# Mutations at the interface of a minibinder with an HflD homolog

This site on the high frequency lysogenization protein HflD homolog from Marinobacter nauticus posed a mixed chemical problem. Exposed hydrophobic side chains, which favor burial, lay beside arginines, lysines and loop backbone groups, which need water or polar partners.

Target sequence: MSRSLHDQTLALAGLCQAATLVQQIAHNGNCNEDSLETCIRSLFATNPASTLDVYGGELSDIREGLTVLSTVLAQHGQPQDVEILRYMFNLIQLEAKLKRSPDMLDVIGNRIEQARHTASHFGYSHSNLLGNLASIYADTISTFRLRIQVTGNPQILQRNENADKVRALLLAGIRSAVLWRQSGGHRWQLIFTRKKVISHARELLR

Starting binder sequence: MSKDNFREAFYSIIVKQILEDDFDDEELQHFKRFLKHLMKKYGFSEEELIKYLASFSPEELFKIFKKFLKENGLKLN

Predicted complex (target, then binder):
Amino acid sequence: MSRSLHDQTLALAGLCQAATLVQQIAHNGNCNEDSLETCIRSLFATNPASTLDVYGGELSDIREGLTVLSTVLAQHGQPQDVEILRYMFNLIQLEAKLKRSPDMLDVIGNRIEQARHTASHFGYSHSNLLGNLASIYADTISTFRLRIQVTGNPQILQRNENADKVRALLLAGIRSAVLWRQSGGHRWQLIFTRKKVISHARELLR
Amino acid sequence: MSKDNFREAFYSIIVKQILEDDFDDEELQHFKRFLKHLMKKYGFSEEELIKYLASFSPEELFKIFKKFLKENGLKLN
């Protein structure tokens, strides 16, 4: 996997897009559906030719993530941007725990491959696929002591369709965190040298 | 939201993750050591540590952290 700032920025944008969509669903009961498809489709990208191919091959496919990423890291955000940061860092932490759990990684990989047929038949935003992916998350990631507290409207989050979308997006976020690590991403970069990522994300948005 | 308030929120997220008893992320072990060093040196609570970290720009904090690494014979990975 490439260890470039470019690939790291794209992976962080994918992570940020998943977190942003979780926030949208949790508060509004809906989200940007094209952005959702990008995130869910990314789970099925085996042997991609490039990091951008994970997200569909066009910068427009990951534009929402790039936009929000450049804002939330810039330290001039709104209170809701803190919520997105919290999701992103929790997803990175879950990835770190998953990295130390190779049996769980194998289970997730096998179940994603089994779900590929559902994705081909119904598409990447269909409730059958999202429910399947949510069950993968519940059976694996949710067994860690660390639980991501999704904040929002309890009535919205209690509906199965919204809970399934949230869990599927959290799984996709962890996949983006894996990609970020594989591309040479480290949390200390986000702590100390995040200006490089912000600048590159802004270049890509031009 | 003021820059200092956003920085405090940012470091609150980070510090709470790193100082968990079962935190075992290899990439941040040196930074965890650094945080523990600061808490011991100044007698900080977690809240006081967060405010201290937030009082610096990222670049200033990085310089302090790099000095800590050099004094302890450590390097970033």
């Amino acid at each position: 996997m490439s260890r470039s700032l470019h690939d790291q920025t794209l992976a962080l944008a994918g992570l940020c897009q998943a977190a942003t969509l979780v926030q949208q669903i949790a508060h509004n009961g809906n989200c940007n559906e094209d952005s959702l498809e990008t995130c869910i489709r990314s789970l099925f990208a085996t042997n991609p030719a490039s990091t951008l191919d994970v997200y569909g091959g066009e910068l427009s496919d990951i534009r929402e993530g790039l936009t929000v990423l450049s804002t939330v890291l810039a330290q001039h955000g709104q209170p809701q941007d803190v919520e997105i940061l919290r999701y992103m860092f929790n997803l990175i932490q879950l990835e770190a725990k998953l990295k130390r759990s190779p049996d769980m990684l194998d289970v997730i990989g096998n179940r994603i491959e089994q779900a590929r047929h559902t994705a081909s038949h119904f598409g990447y935003s269909h409730s059958n696929l999202l429910g399947n992916l949510a069950s993968i998350y519940a059976d694996t990631i949710s067994t860690f002591r660390l639980r991501i507290q999704v904040t929002g409207n309890p009535q919205i989050l209690q509906r199965n369709e919204n809970a399934d979308k949230v869990r599927a997006l959290l799984l996709a976020g962890i996949r983006s965190a894996v990609l970020w690590r594989q591309s040479g991403g480290h949390r200390w970069q986000l702590i100390f040298t995040r200006k490089k990522v912000i600048s590159h994300a802004r270049e890509l948005l031009r | 939201m003021s820059k200092d308030n956003f920085r405090e929120a940012f470091y609150s997220i980070i510090v709470k993750q790193i100082l968990e008893d079962d935190f075992d992320d290899e990439e941040l072990q040196h930074f965890k050591r650094f945080l523990k060093h600061l808490m011991k040196k100044y007698g900080f609570s977690e809240e006081e540590l967060i405010k201290y970290l937030a009082s610096f720009s990222p670049e200033e904090l990085f310089k302090i952290f790099k000095k800590f690494l050099k004094e302890n014979g450590l390097k970033l990975n």

All structures and mutational effects described here were computed, and none was measured experimentally. Every mutation was made in the binder, and each mutant was compared with the baseline, the best design up to that point. Because mutations came in pairs, their individual roles could only be inferred.

## Helix 1, the chain ends and the acidic loop

The Phe10Arg/Pro58Glu mutant was predicted to be neutral, leaving the starting design as the baseline. Phe10 had rested against target Leu85, Phe89, Ile191 and Arg194. Arg10 kept the Leu85 contact and hydrogen-bonded to the backbone of target Ala74, but brought positive charge near Arg194. Glu58 exchanged proline's contact with target Phe192 for a salt bridge to Arg194, so gains and losses may have cancelled.

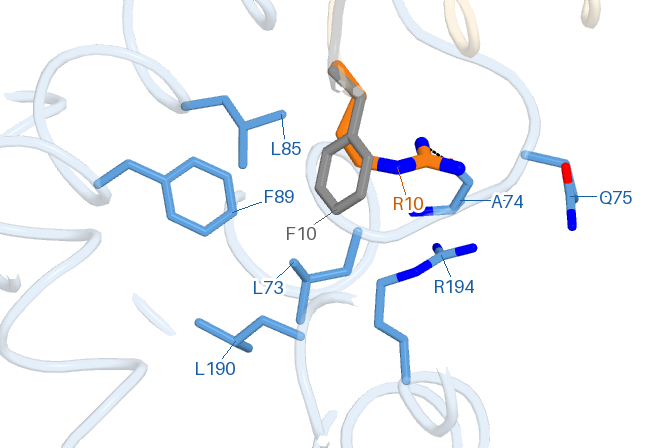
Phe10Arg is shown with the old side chain in gray, the new one in orange, and target residues including Ala74, Leu85 and Arg194 in blue. The close-ups each come from a single predicted structure, whose polar contacts are dashed; the text counts only contacts that most of the models share.

Changing both termini with Met1His and Asn77Trp was also predicted to be neutral, and neither mutation was kept. His1 lost methionine's contact with target Val82, while Trp77 lay against target Trp188 and Phe192, where asparagine had only grazed the surface.

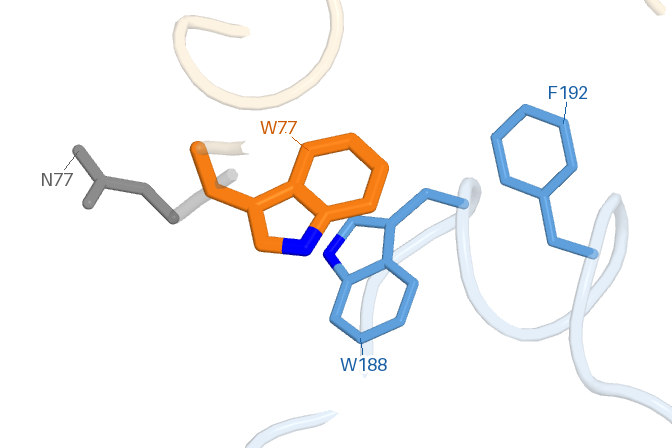
Asn77Trp is shown beside target Trp188 and Phe192.

Asp25Trp with Leu76Phe was predicted to be deleterious, with some uncertainty, and was set aside. Asp25 had formed salt bridges with target Arg181 and Arg187, whereas tryptophan merely leaned on Arg187. Binder residue 76 touched target Trp188 either way, making the lost charge pairing the likelier cost.

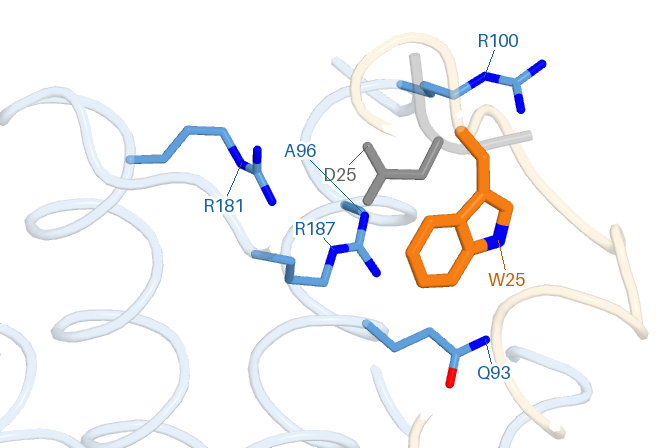
Asp25Trp is shown with target residues including Arg181 and Arg187.

The combination of Phe6Leu and Leu61Ser was predicted to be deleterious and was discarded. The Phe6 ring had spanned target Gln75, Gly77, Asp81, Val82 and Leu85, but leucine reached only target Gln75 and His76, suggesting an underfilled site. Ser61 still met target Phe192, although its smaller, polar side chain may also have contributed.

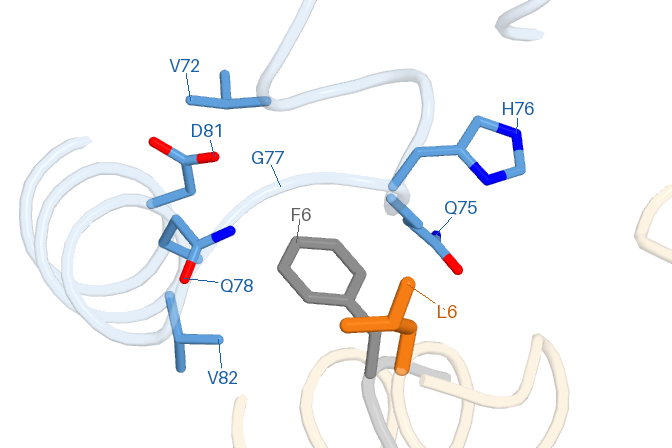
Phe6Leu is shown among target residues including Gln75, His76, Asp81 and Val82.

## The target's basic and aromatic patch

Leu28Asp with Pro58Glu was predicted to be beneficial, and this mutant became the baseline. Leu28 had lain against target Arg187 and Trp188; aspartate hydrogen-bonded to their backbones and paired with the Arg187 charge. Glu58 extended proline's contact with target Phe192 along to Lys195, adding a salt bridge to Arg194 and hydrogen bonds to the Arg194 and Lys195 backbones. Both carboxylates plausibly suited this basic stretch, although Pro58Glu had brought no net gain alongside Phe10Arg.

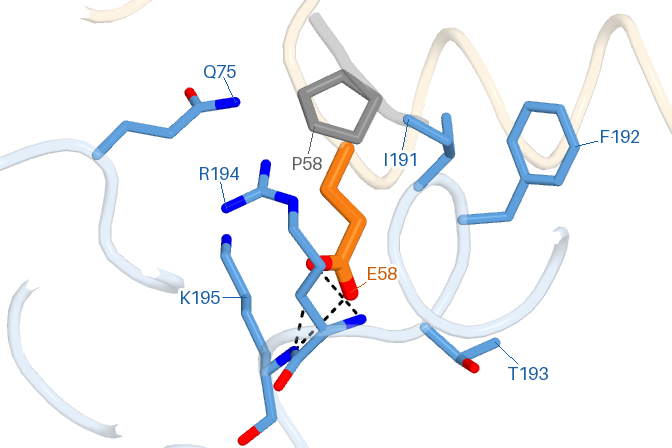
Pro58Glu is shown with target residues including Phe192, Thr193, Arg194 and Lys195.

A deleterious effect was predicted for Asp24Gly with Leu76Trp, so the baseline stood. Glycine nearly lost aspartate's contact with target Arg100, while Trp76 reached target Phe192 as well as Trp188. Greater loop flexibility or a poor fit of the larger ring may have outweighed the added contact.

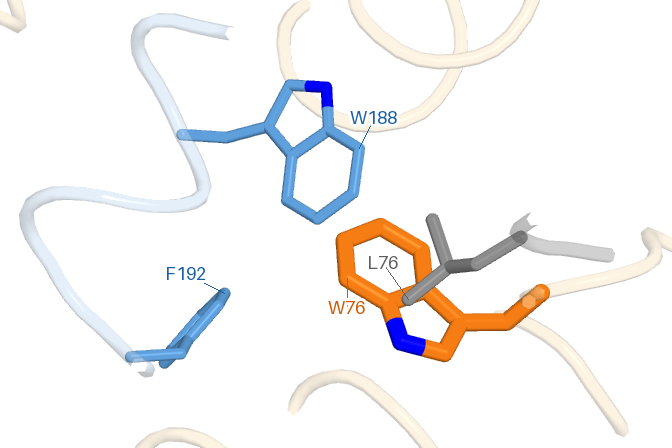
Leu76Trp is shown next to target Trp188 and Phe192.

The Ile13Phe/Glu58Asp mutant was likewise predicted to be deleterious and was dropped. Phe13 added target Val82 to isoleucine's contacts with Leu85, Arg86 and Phe89. The shorter Asp58 retained the salt bridge to target Arg194 but lost glutamate's packing and backbone hydrogen bonds. Either the bulk at position 13 or the reduced reach at 58 could have been responsible.

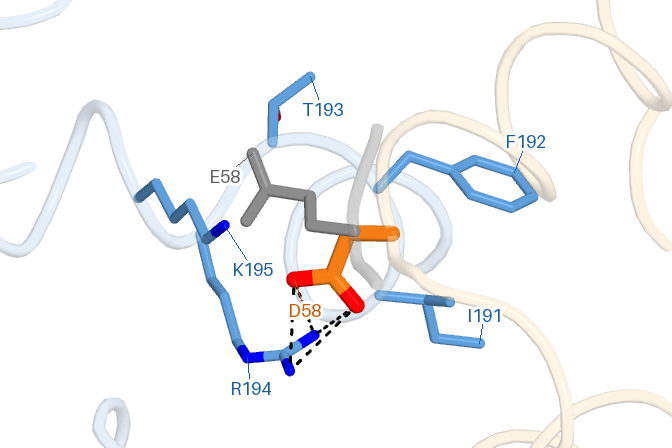
Glu58Asp is shown against the target segment from Ile191 to Lys195.

For Phe10Arg with Glu27Gln, the predicted effect was neutral and the baseline was unchanged. Arg10 gave up contacts with target Leu73 and Gln75 and again bonded to the Ala74 backbone near Arg194. Gln27 preserved glutamate's hydrogen bonds to target His186 and Trp188, suggesting that these did not require a charge.

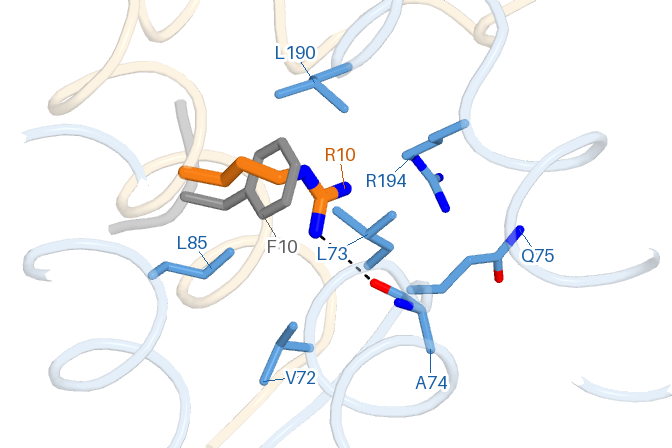
Phe10Arg is shown with target residues including Leu73, Ala74, Gln75 and Arg194.

Glu58His and Phe65Glu together were predicted to be deleterious and were not retained. Histidine stayed against target residues 192 to 195 and hydrogen-bonded to the Ile191 and Phe192 backbones, but the Arg194 salt bridge disappeared. Glu65 lost phenylalanine's contact with target Trp188 and placed a charge against Phe192. Both changes plausibly worsened the chemical match.

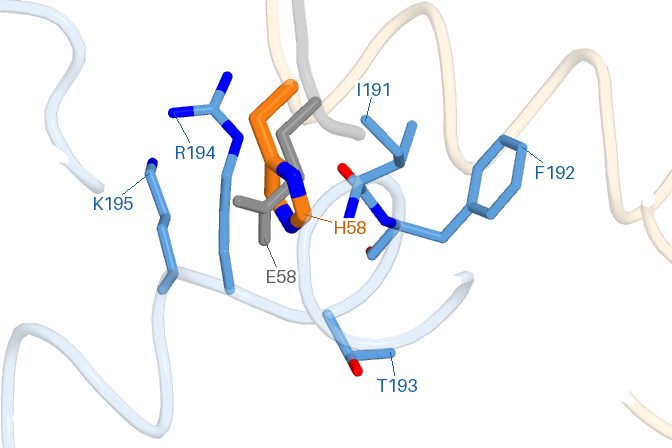
Glu58His is shown alongside target residues Ile191 to Lys195.

## The target loop and the flanking surfaces

Lys3Glu with Phe6Tyr was predicted to be beneficial, and both mutations entered the baseline. Glu3 touched target His76, whereas lysine had lacked a stable partner. Tyr6 kept the ring's contacts with target Gln75, Gly77, Asp81, Val82 and Leu85, added His76, and hydrogen-bonded to the Val72 backbone. Its hydroxyl may have anchored a ring that already fitted, although Glu3 could share the credit.

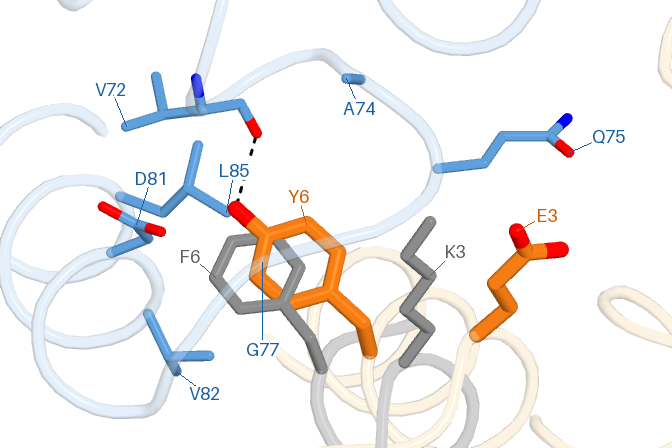
Phe6Tyr and Lys3Glu are shown with target residues including Val72, Gln75, Asp81 and Leu85.

The double valine mutant Glu27Val/Phe65Val was predicted to be deleterious and was rejected. Val27 remained against target His186 and Trp188 but could not make glutamate's hydrogen bond to the latter. Residue 65 also left Trp188, touching target Phe192 instead. Poorer engagement of that tryptophan was a plausible explanation.

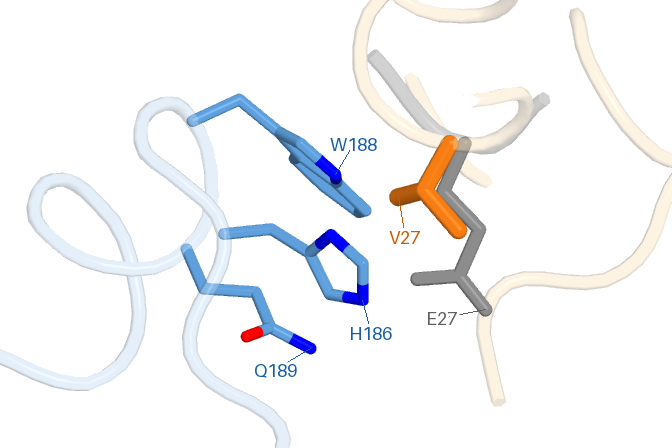
Glu27Val is shown near target His186, Trp188 and Gln189.

Tyr6Asn with Asp28Trp was predicted to be strongly deleterious, and the baseline was kept. Asn6 hydrogen-bonded to the backbone of target Ala74, Gln75 and His76 but lost most of tyrosine's packing. Trp28 rested on target Arg187, removing the salt bridge that Asp28 made with target Arg181 in this baseline. The binder also shifted on the target, and the new hydrogen bonds apparently could not compensate for the combined losses.

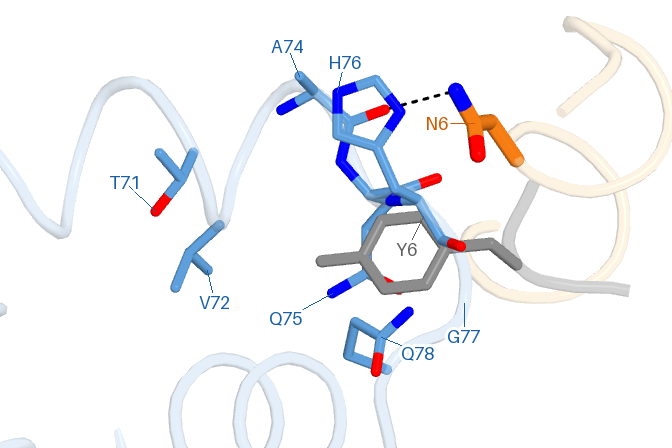
Tyr6Asn is shown with target residues including Val72, Ala74, Gln75 and His76.

## The target's central arginines

Pairing Phe23Asp with Glu58Asp was predicted to be neutral, and neither was carried forward. Phe23 had only brushed target Arg187, whereas Asp23 formed salt bridges with Arg181 and Arg187 and touched Ala96. In this baseline Glu58 made only the salt bridge to target Arg194, which aspartate preserved. The contacts did not explain why the added charge pairs brought no gain.

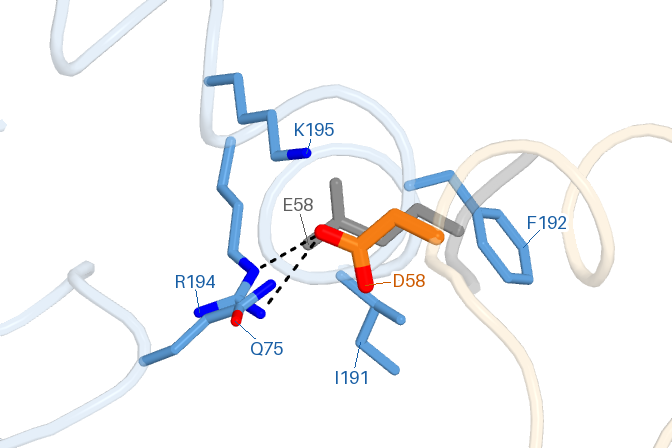
Glu58Asp is shown with target residues including Phe192, Arg194 and Lys195.

The Gln17Ser/His30Tyr mutant was predicted to be beneficial and became the baseline. Gln17 had hydrogen-bonded to target Phe89, Asn90, Gln93 and Arg187, while serine engaged only Arg187, through both its backbone and its side chain. Binder Ile18 and Asp21 now also lay against that arginine, perhaps because the smaller residue made room. Residue 30 had no persistent target contact in either form, though an effect within the binder remained possible.

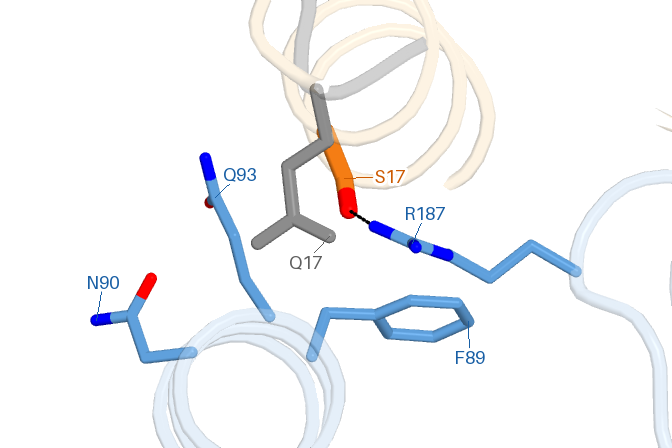
Gln17Ser is shown with target Phe89, Asn90, Gln93 and Arg187.

## The interface as a whole

The best design carried Lys3Glu, Phe6Tyr, Gln17Ser, Leu28Asp, His30Tyr and Pro58Glu. Together they were predicted to be strongly beneficial relative to the start, and the interface was modelled with confidence.

Final binder sequence: MSEDNYREAFYSIIVKSILEDDFDDEEDQYFKRFLKHLMKKYGFSEEELIKYLASFSEEELFKIFKKFLKENGLKLN

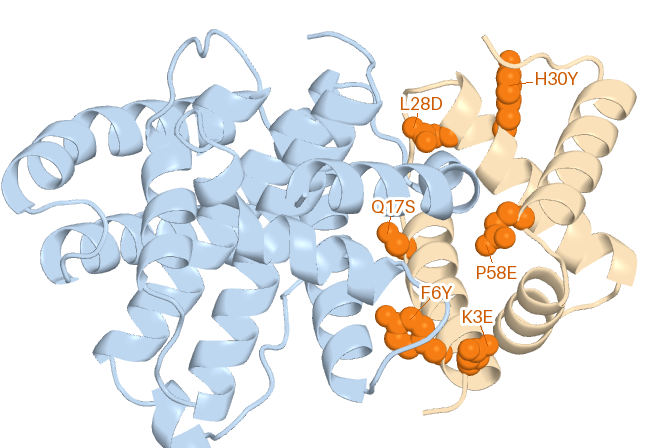
The final complex is shown with the target in pale blue, the binder in pale orange, and side chains that differ from the start as orange spheres.

The predictions favored a hydrophobic contact surface edged with acids. Binder position 6 suited an aromatic ring, with tyrosine able to reach the target Val72 backbone. Binder Ile13 and Ile14 covered the region around target Phe89, and binder Phe31, Leu61, Phe62, Phe65 and Leu76 covered target Trp188 and Phe192. The favored polar residues were an acid at 58 facing target Arg194, aspartates at 25 and 28 near target His186, serine at 17 beside target Arg187, and a hydrogen-bonding side chain at 27. Position 10 tolerated arginine.

Within the limits of paired mutations, the predictions argued against removing the rings at 6 and 65, or replacing the acids at 25, 28 and 58 with aromatic side chains. Mutants with larger residues at binder positions 13 or 76 also tended to fare worse, even when they added contacts.